# Side-chain replacements in an antibody against an HPt domain protein

The target is an HPt domain-containing protein from Planctomycetota, possibly just one domain of it. The site is a mostly helical surface that mixes acidic residues, lysines and exposed hydrophobic side chains.

Target sequence: MNAKSDMSKLSSEQRQRFASAIERVGDDEDILIVLAEMASEDAPVLMKKLEGEISNGFFDAAAQTAHALKGLLSTFETGEPVEGLQSLIDSARQGDEKETTQLFNSLKPELLNLVDLVSQLP

Starting antibody Fv: VH: QVQLVQSGAEVKKPGASVKVSCKASGYTVTTIPMEWVRQAPRQGLEWMGEIDFKDGDTRLNQKFKDRVTMTRDTSTSTVYMELSSLRSEDTAVYYCARSSNYQPMPYWGQGTLVTVSS VL: DIVMTQTPLSLSVTPGQPASISCRSSQSLLSDFGTNGLYWYLHKPGQPPQLLIYEGYMMQSGVPDRFSGSGSGTDFTLKISRVEAEDVGVYYCMQTFGDLYTFGGGTKVEIK

Predicted starting complex, target first:
Amino acid sequence: MNAKSDMSKLSSEQRQRFASAIERVGDDEDILIVLAEMASEDAPVLMKKLEGEISNGFFDAAAQTAHALKGLLSTFETGEPVEGLQSLIDSARQGDEKETTQLFNSLKPELLNLVDLVSQLP
Amino acid sequence: QVQLVQSGAEVKKPGASVKVSCKASGYTVTTIPMEWVRQAPRQGLEWMGEIDFKDGDTRLNQKFKDRVTMTRDTSTSTVYMELSSLRSEDTAVYYCARSSNYQPMPYWGQGTLVTVSS
Amino acid sequence: DIVMTQTPLSLSVTPGQPASISCRSSQSLLSDFGTNGLYWYLHKPGQPPQLLIYEGYMMQSGVPDRFSGSGSGTDFTLKISRVEAEDVGVYYCMQTFGDLYTFGGGTKVEIK
């Protein structure tokens, strides 16, 4: 019998995946759930905005959007794919169209997966 | 599943007041302001103002500043808009709407018809 | 206050034909980031308004590809490449650049 997990709003798998995030919010799962609700609303919008900015060549705007996205998702993940957003920010600030596009395309599937996992938090 | 449910239609006489409620559900974040927008017959949409759910601070369209009061009840996730000294031109559908951090007013209530008739 | 002027006031469109709606602001809506505080809403009969396009060109989730937004600064356009019956309603532009949010006067789209 797992009394601690029975009181948790998160599954055992979710607690394992987000163990570091839970620790960063002071072991308060309710705070993480509120932050997940915010990220679930905002991250898809920021992802679509970032994609459009890169596609239209608005690289200064793309850097700002990627920075906002990195800040939002850093609550849940400090490694990849979130860490890779810094390389995207740097590339966009330099106006490097080819590198910025390639970085985004490689990060997008992993970012979408992370957003999906975050959106599944209660 | 953000949902905004407003109180029912009202009929008022000139000079009276009306108080419209907007109950929010489907989210727990209370730092996002609630907006109020109205539409008079054969007219466009008109922003009336907003209320910050956390502290009750308001930002009001100057047109309505002297006649509108916005309040909230955090325990029931409900905001209220009260319009006083009603006139016939205040006949309109009144909407509450909630913004998000990156989009203005993606979520709207069903609207409340207020009719002001002599 | 920032004044938003929409043209035309109404459109009667044969199904499958394109539609174009113009919105002009009295001040530039362009931010320091190169983004515009300009949004498009559709108010369908019997429903509350719904957000279609944010920041002038970004489609809201669930909006069909036949819709597009363009423009910058003071001049903005909403286009429907092939109007369908479900597109009937009044279209509004709205700005958040100023202290007060203001809507355009609306453009009624109906099927002929």
């Amino acid at each position: 019998m797992n009394a601690k997990s029975d009181m948790s709003k998160l599954s055992s798998e979710q607690r394992q995946r987000f163990a570091s995030a839970i620790e960063r919010v002071g072991d308060d799962e309710d705070i993480l759930i509120v932050l997940a609700e915010m990220a679930s609303e905002d991250a898809p919008v920021l992802m679509k905005k970032l994609e459009g900015e890169i596609s239209n060549g608005f690289f200064d705007a793309a850097a700002q959007t990627a920075h906002a996205l990195k800040g939002l998702l850093s609550t849940f993940e400090t490694g990849e794919p979130v860490e890779g957003l810094q390389s995207l920010i740097d590339s966009a600030r330099q106006g490097d169209e080819k590198e910025t596009t390639q970085l985004f395309n490689s990060l997008k599937p992993e970012l979408l997966n992370l957003v999906d996992l975050v959106s599944q938090l209660p | 599943q953000v949902q905004l449910v407003q109180s029912g239609a009202e009929v008022k006489k000139p000079g009276a007041s009306v108080k419209v409620s907007c109950k929010a559900s489907g989210y727990t974040v209370t730092t996002i302001p609630m907006e109020w927008v109205r539409q008079a017959p054969r007219q466009g949409l008109e922003w009336m103002g907003e209320i910050d759910f956390k502290d009750g601070d308001t930002r009001l369209n100057q047109k309505f500043k002297d006649r509108v009061t916005m309040t909230r009840d955090t325990s029931t996730s409900t905001v209220y808009m009260e319009l006083s000294s009603l006139r016939s031109e205040d006949t309109a559908v009144y909407y509450c709407a909630r913004s998000s951090n990156y989009q203005p007013m993606p979520y709207w209530g069903q609207g409340t018809l207020v009719t002001v008739s002599s | 206050d920032i004044v938003m002027t929409q043209t035309p006031l109404s459109l009667s469109v044969t199904p499958g034909q394109p539609a174009s709606i113009s919105c002009r602001s009295s001040q530039s809506l362009l931010s320091d980031f190169g983004t515009n505080g300009l949004y498009w809403y559709l108010h369908k009969p019997g429903q509350p308004p719904q957000l279609l396009i944010y920041e002038g060109y970004m489609m809201q989730s669930g909006v069909p590809d036949r819709f597009s937004g363009s423009g910058s600064g003071t001049d903005f356009t909403l286009k429907i490449s092939r109007v369908e019956a479900e597109d009937v309603g009044v279209y509004y532009c709205m700005q958040t650049f100023g202290d007060l949010y203001t809507f355009g006067g609306g453009t009624k789209v109906e099927i002929k």

Numbering is sequential along each chain, not by an antibody scheme, and antibody residues are labelled heavy or light. All structures and binding effects here come from computation, not experiment. Each candidate is built on and compared with the working design, meaning the best so far.

## Candidate 1: heavy Tyr107→Gly and light Tyr57→Phe

Heavy Tyr107, in CDR-H3, hydrogen-bonds to target Glu41. Light Tyr57, in CDR-L2, brushes target Gly52, Glu53, Asn56 and Phe58.

The candidate is far less likely to bind, by the model, and is dropped. It has no reliable bound structure. Glycine cannot make the side-chain hydrogen bond and phenylalanine lacks a hydroxyl, so either replacement could be responsible.

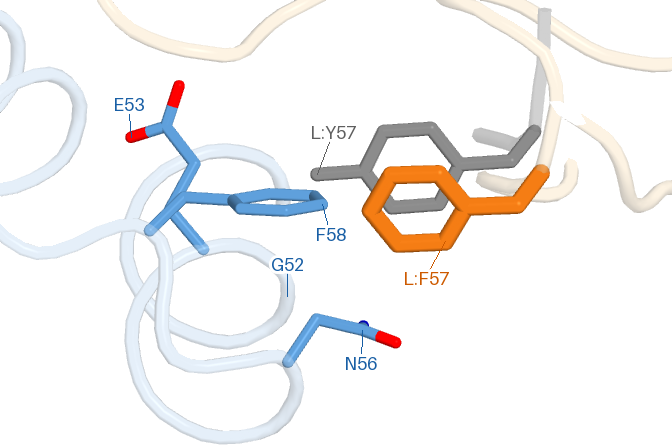
Light Tyr57→Phe, with the old side chain gray, the new one orange, and target Gly52, Glu53, Asn56 and Phe58 blue. Dashes in these pictures mark polar contacts in a single prediction; the text counts only contacts that most of the models share.

## Candidate 2: heavy Ile32→Tyr

Heavy Ile32, in CDR-H1, makes no consistent contact with the target.

With tyrosine, the antibody is predicted to bind much more tightly and becomes the working design. The new side chain grazes target Met38, Glu41 and Asp42. A longer, hydroxyl-tipped residue plausibly suits this partly acidic patch, though such slight contacts do not fully explain the gain.

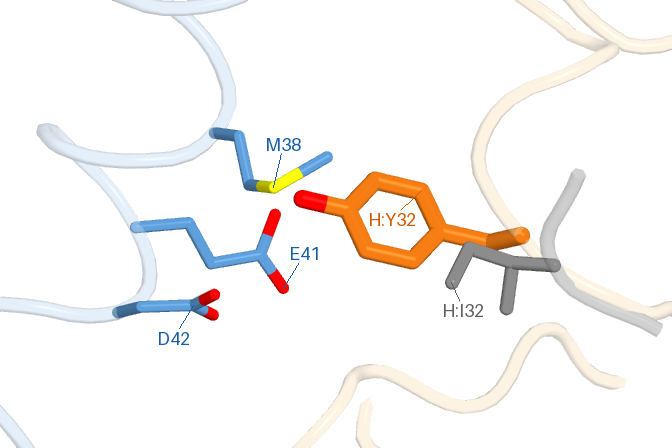
Heavy Ile32→Tyr with target Met38, Glu41 and Asp42.

## Candidate 3: light Met59→Arg

Light Met59, in CDR-L2, forms a backbone hydrogen bond with target Lys48.

Predicted binding is essentially unchanged, so methionine stays. Arginine only skims target Lys48, which suggests that this side chain matters little.

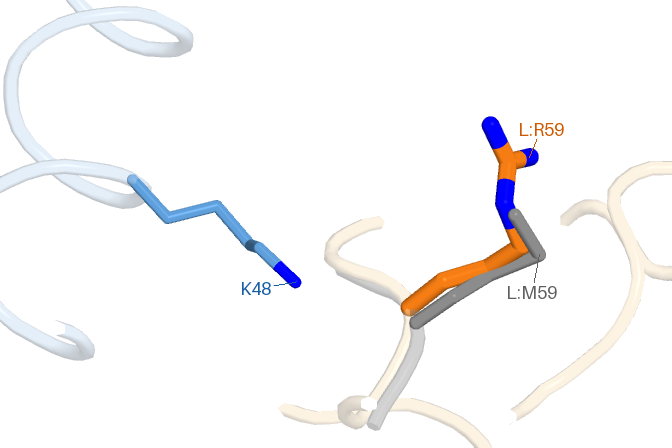
Light Met59→Arg with target Lys48.

## Candidate 4: light Glu55→Thr

Light Glu55, in CDR-L2, lies against target Lys49 and forms a salt bridge with it, but also sits near the negative charge of target Glu53.

By the model, threonine makes binding far less likely, and glutamate is kept. The complex cannot be placed with confidence. The salt bridge is probably worth more than any relief from repulsion that a short, neutral residue offers.

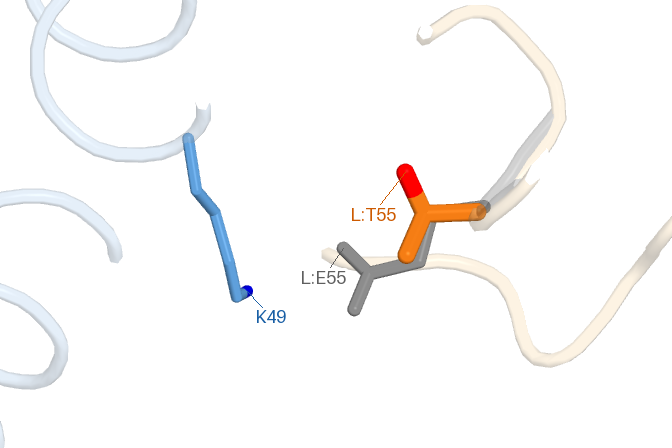
Light Glu55→Thr, overlaid on the earlier design's pose, with target Lys49.

## Candidate 5: heavy Ser100→Lys and heavy Gln103→Lys

In CDR-H3, heavy Ser100 lightly touches target Glu41, and heavy Gln103 rests on target Val45.

This pair is predicted to bind far more weakly and is discarded. No dependable binding mode emerges. Lysines may look attractive near an acidic patch, but one could crowd the serine's space while the other puts a charge against valine. Their effects cannot be separated.

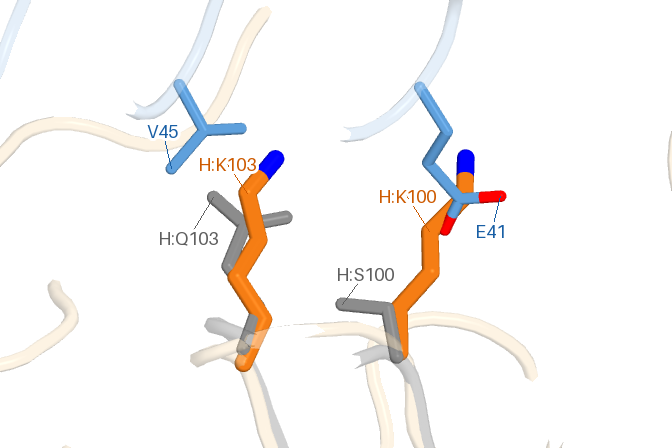
Heavy Ser100→Lys and Gln103→Lys, overlaid on the earlier design's pose, with target Glu41 and Val45.

## Candidate 6: heavy Gly26→Asp and light Tyr54→Lys

Heavy Gly26, in CDR-H1, just reaches target Glu37. Light Tyr54, a framework residue, sits against target Val45.

Much weaker binding is predicted, and the working design stands. Neither new residue holds a steady contact. Heavy Tyr32 gains packing with target Glu41 and a hydrogen bond to target Asp42. However, heavy Thr28 loses its backbone hydrogen bond to target Glu37, and heavy Asn101 and light Glu55 stop packing against target Asp42 and Lys49, respectively. Removing the ring, adding an acid near target Glu37, or both may shift the interface.

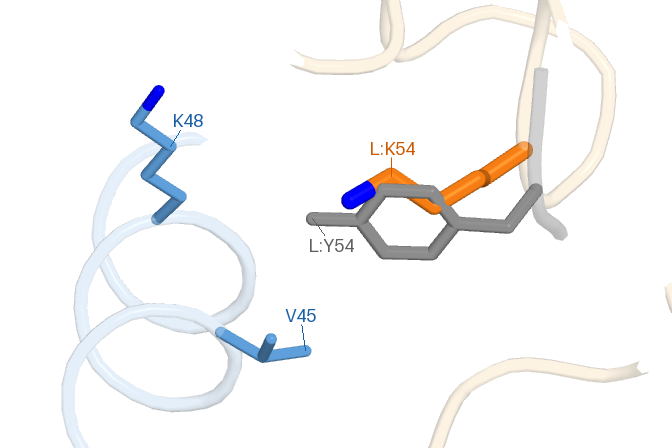
Light Tyr54→Lys with target Val45 and Lys48.

## Candidate 7: heavy Thr28→Asn and heavy Asn101→Val

Heavy Thr28, in CDR-H1, contacts target Val34 and makes backbone and side-chain hydrogen bonds to target Glu37. Heavy Asn101, in CDR-H3, nestles against target Asp42 and hydrogen-bonds to it.

The model finds this candidate much less likely to bind, so neither replacement is kept. Its placement on the target is uncertain. Valine has no side-chain donor, and asparagine differs from threonine in shape and reach, so either set of hydrogen bonds could suffer.

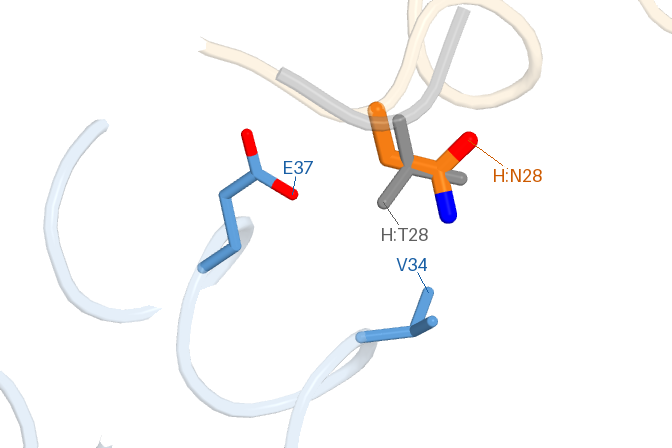
Heavy Thr28→Asn with target Val34 and Glu37.

## Candidate 8: heavy Gln103→Leu and light Met59→Arg

Heavy Gln103 holds a polar side chain against target Val45, while light Met59 has its backbone hydrogen bond to target Lys48.

This candidate is predicted to bind more tightly, and both replacements enter the working design. Both contacts persist, and light Tyr54 gains packing against target Lys49. Since the arginine alone is neutral in candidate 3, leucine is the likelier contributor, presumably as a better hydrophobic partner for valine.

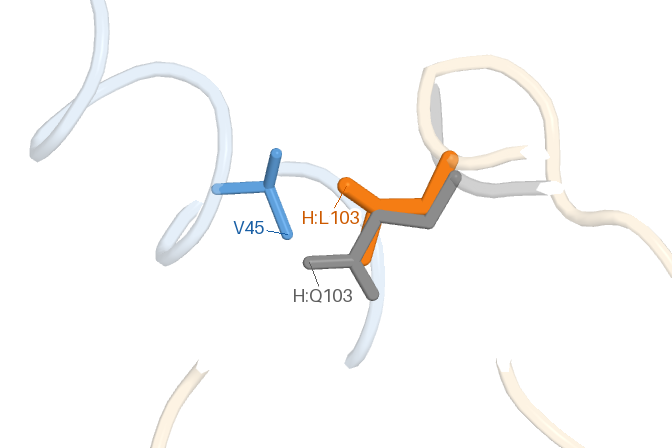
Heavy Gln103→Leu with target Val45.

## Candidate 9: heavy Leu103→Asn

Heavy Leu103 now presses against target Val45.

Asparagine makes predicted binding far weaker, so leucine remains. The new residue scarcely reaches the valine, although heavy Ser100 gains a hydrogen bond to target Glu41. Shorter than glutamine and more polar than leucine, asparagine probably covers this spot poorly.

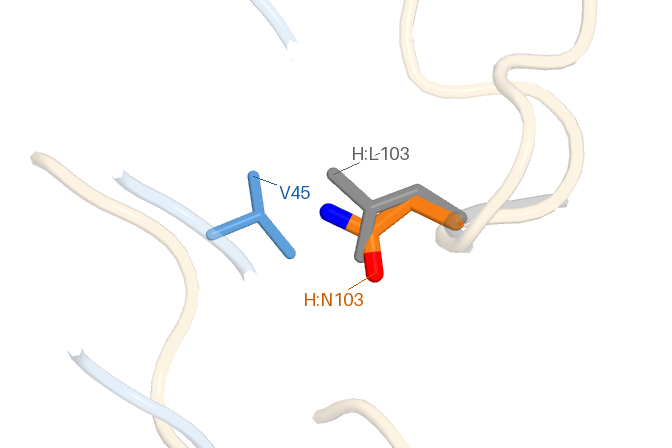
Heavy Leu103→Asn with target Val45.

## Candidate 10: heavy Tyr102→Lys

Heavy Tyr102, in CDR-H3, lies across target Asp42 and Leu46.

Binding becomes far less likely, by the model, and tyrosine is retained. There is no trustworthy structure to inspect, but a possible charge pair with the aspartate apparently cannot replace the ring's broad packing surface.

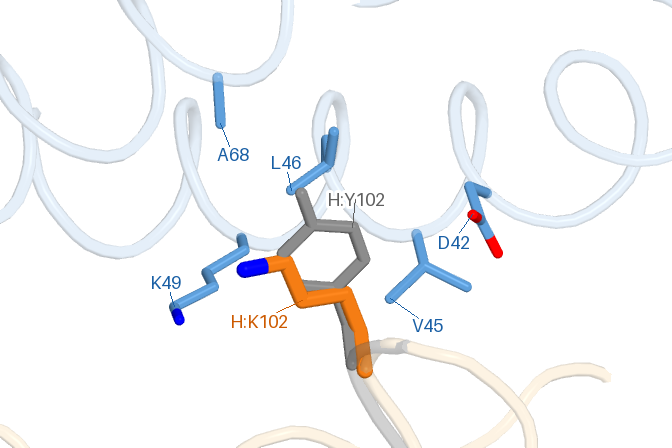
Heavy Tyr102→Lys with target Asp42, Val45, Leu46, Lys49 and Ala68.

## Candidate 11: heavy Tyr27→Gln and heavy Arg98→Gln

Heavy Tyr27, in CDR-H1, makes glancing contact with target Glu37. Heavy Arg98, in CDR-H3, forms a salt bridge with target Glu41.

The prediction is for much weaker binding, and the candidate is set aside. The model settles on no convincing complex. Glutamine cannot form the salt bridge, an obvious suspect, but losing the tyrosine might also unsettle CDR-H1.

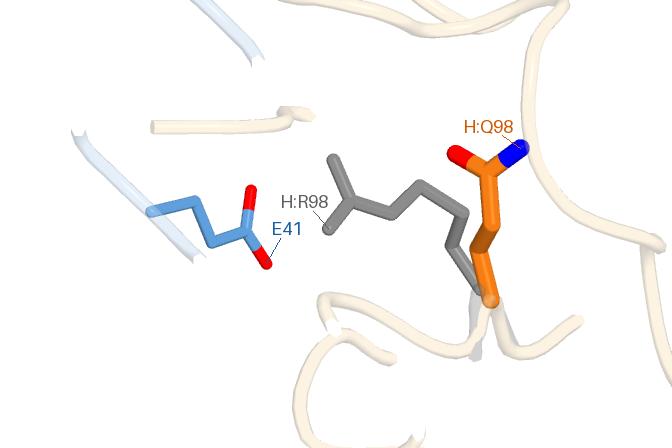
Heavy Arg98→Gln, overlaid on the earlier design's pose, with target Glu41.

## Candidate 12: heavy Thr31→Leu

Heavy Thr31, in CDR-H1, leans on target Met38.

The leucine version is predicted to bind more tightly and becomes the working design. It keeps that contact and extends to target Val34 and Glu37. The larger nonpolar side chain probably helps by covering more of the helix face.

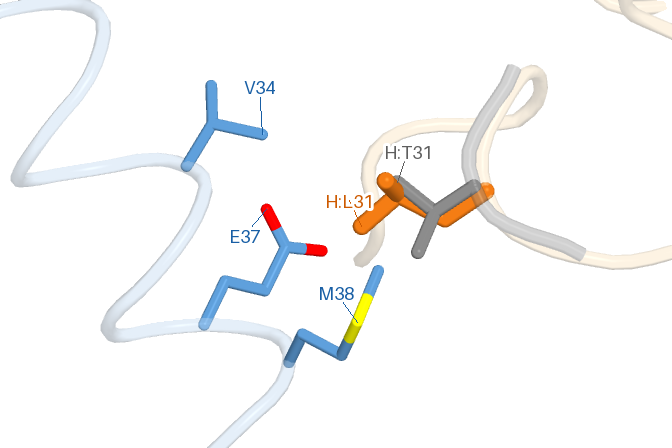
Heavy Thr31→Leu with target Val34, Glu37 and Met38.

## Candidate 13: heavy Tyr107→His

In the current working design, heavy Tyr107 only brushes target Glu41.

With histidine, the antibody is about as likely to bind, by the model, and tyrosine stays. Histidine makes the same slight contact, suggesting that either polar ring serves here.

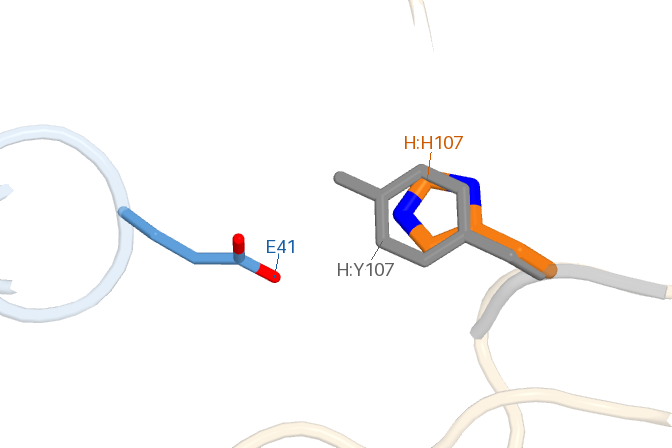
Heavy Tyr107→His with target Glu41.

## Candidate 14: heavy Tyr102→Asp

Heavy Tyr102 still covers target Asp42 and Leu46.

This candidate is predicted to bind more weakly and is not carried forward. Aspartate keeps contact with target Leu46 but brings a negative charge close to target Asp42, which gains a hydrogen bond from heavy Tyr32. Repulsion may contribute, but since lysine also does poorly, the missing ring is the likely common cause.

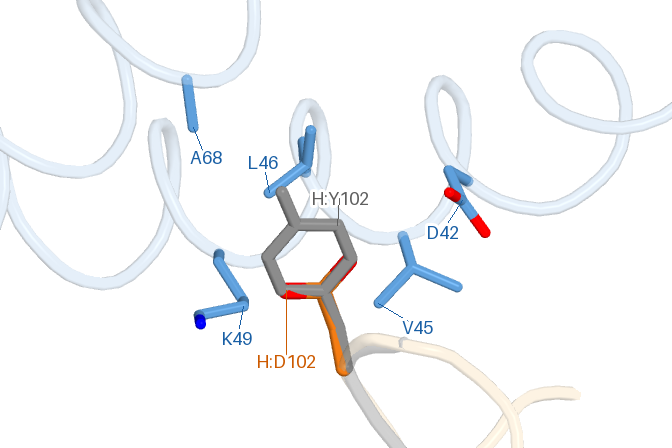
Heavy Tyr102→Asp with target Asp42, Val45, Leu46, Lys49 and Ala68.

## Candidate 15: heavy Asn101→Pro

Heavy Asn101 both packs against and hydrogen-bonds to target Asp42.

Proline leaves the antibody less likely to bind, by the model, so asparagine is kept. Only a faint contact with the aspartate remains. Proline's inability to donate a hydrogen bond probably matters, and its rigid backbone may also distort the loop.

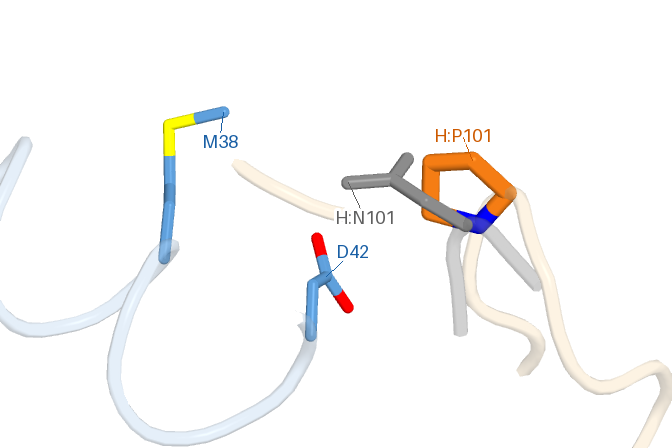
Heavy Asn101→Pro with target Met38 and Asp42.

## The final design and what this target wants

The best design is candidate 12, carrying heavy Thr31→Leu, Ile32→Tyr and Gln103→Leu, plus light Met59→Arg. It is predicted to bind far more tightly than the start, with a confidently modelled interface.

Final sequences: VH: QVQLVQSGAEVKKPGASVKVSCKASGYTVTLYPMEWVRQAPRQGLEWMGEIDFKDGDTRLNQKFKDRVTMTRDTSTSTVYMELSSLRSEDTAVYYCARSSNYLPMPYWGQGTLVTVSS VL: DIVMTQTPLSLSVTPGQPASISCRSSQSLLSDFGTNGLYWYLHKPGQPPQLLIYEGYMRQSGVPDRFSGSGSGTDFTLKISRVEAEDVGVYYCMQTFGDLYTFGGGTKVEIK

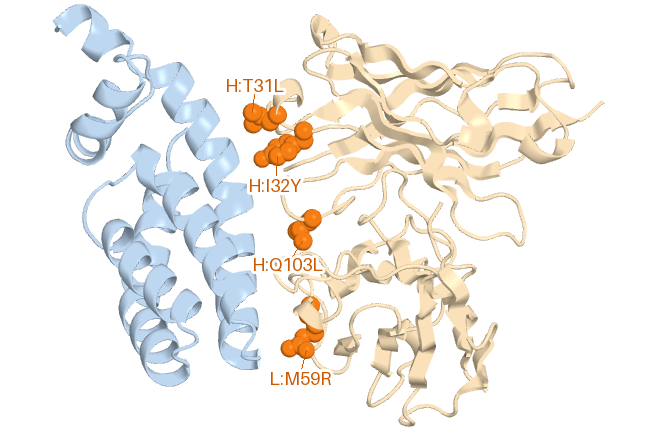
The whole final complex, with the target pale blue, the antibody pale orange, and side chains that differ from the start as orange spheres.

The predictions favor hydrophobic cover along the helical surface: leucine at heavy 31 over target Val34 and Met38, leucine at heavy 103 on target Val45, and tyrosine at heavy 102 across target Asp42 and Leu46. They strongly favor tyrosine over isoleucine at heavy 32, which ends up against target Glu41.

Around these, they favor matched polar partners, namely a donor such as heavy Asn101 for target Asp42 and an acid at light 55 for target Lys49. Heavy Thr28 hydrogen-bonds to target Glu37, heavy Arg98 pairs with target Glu41, and light Tyr54 rests on target Lys49. These three look worth keeping, though each is only replaced alongside another residue.

Heavy 107 tolerates histidine, and light 59 takes methionine or arginine. The predictions argue against a charge of either sign at heavy 102, a short polar residue at heavy 103, proline at heavy 101, and giving up the salt bridge at light 55.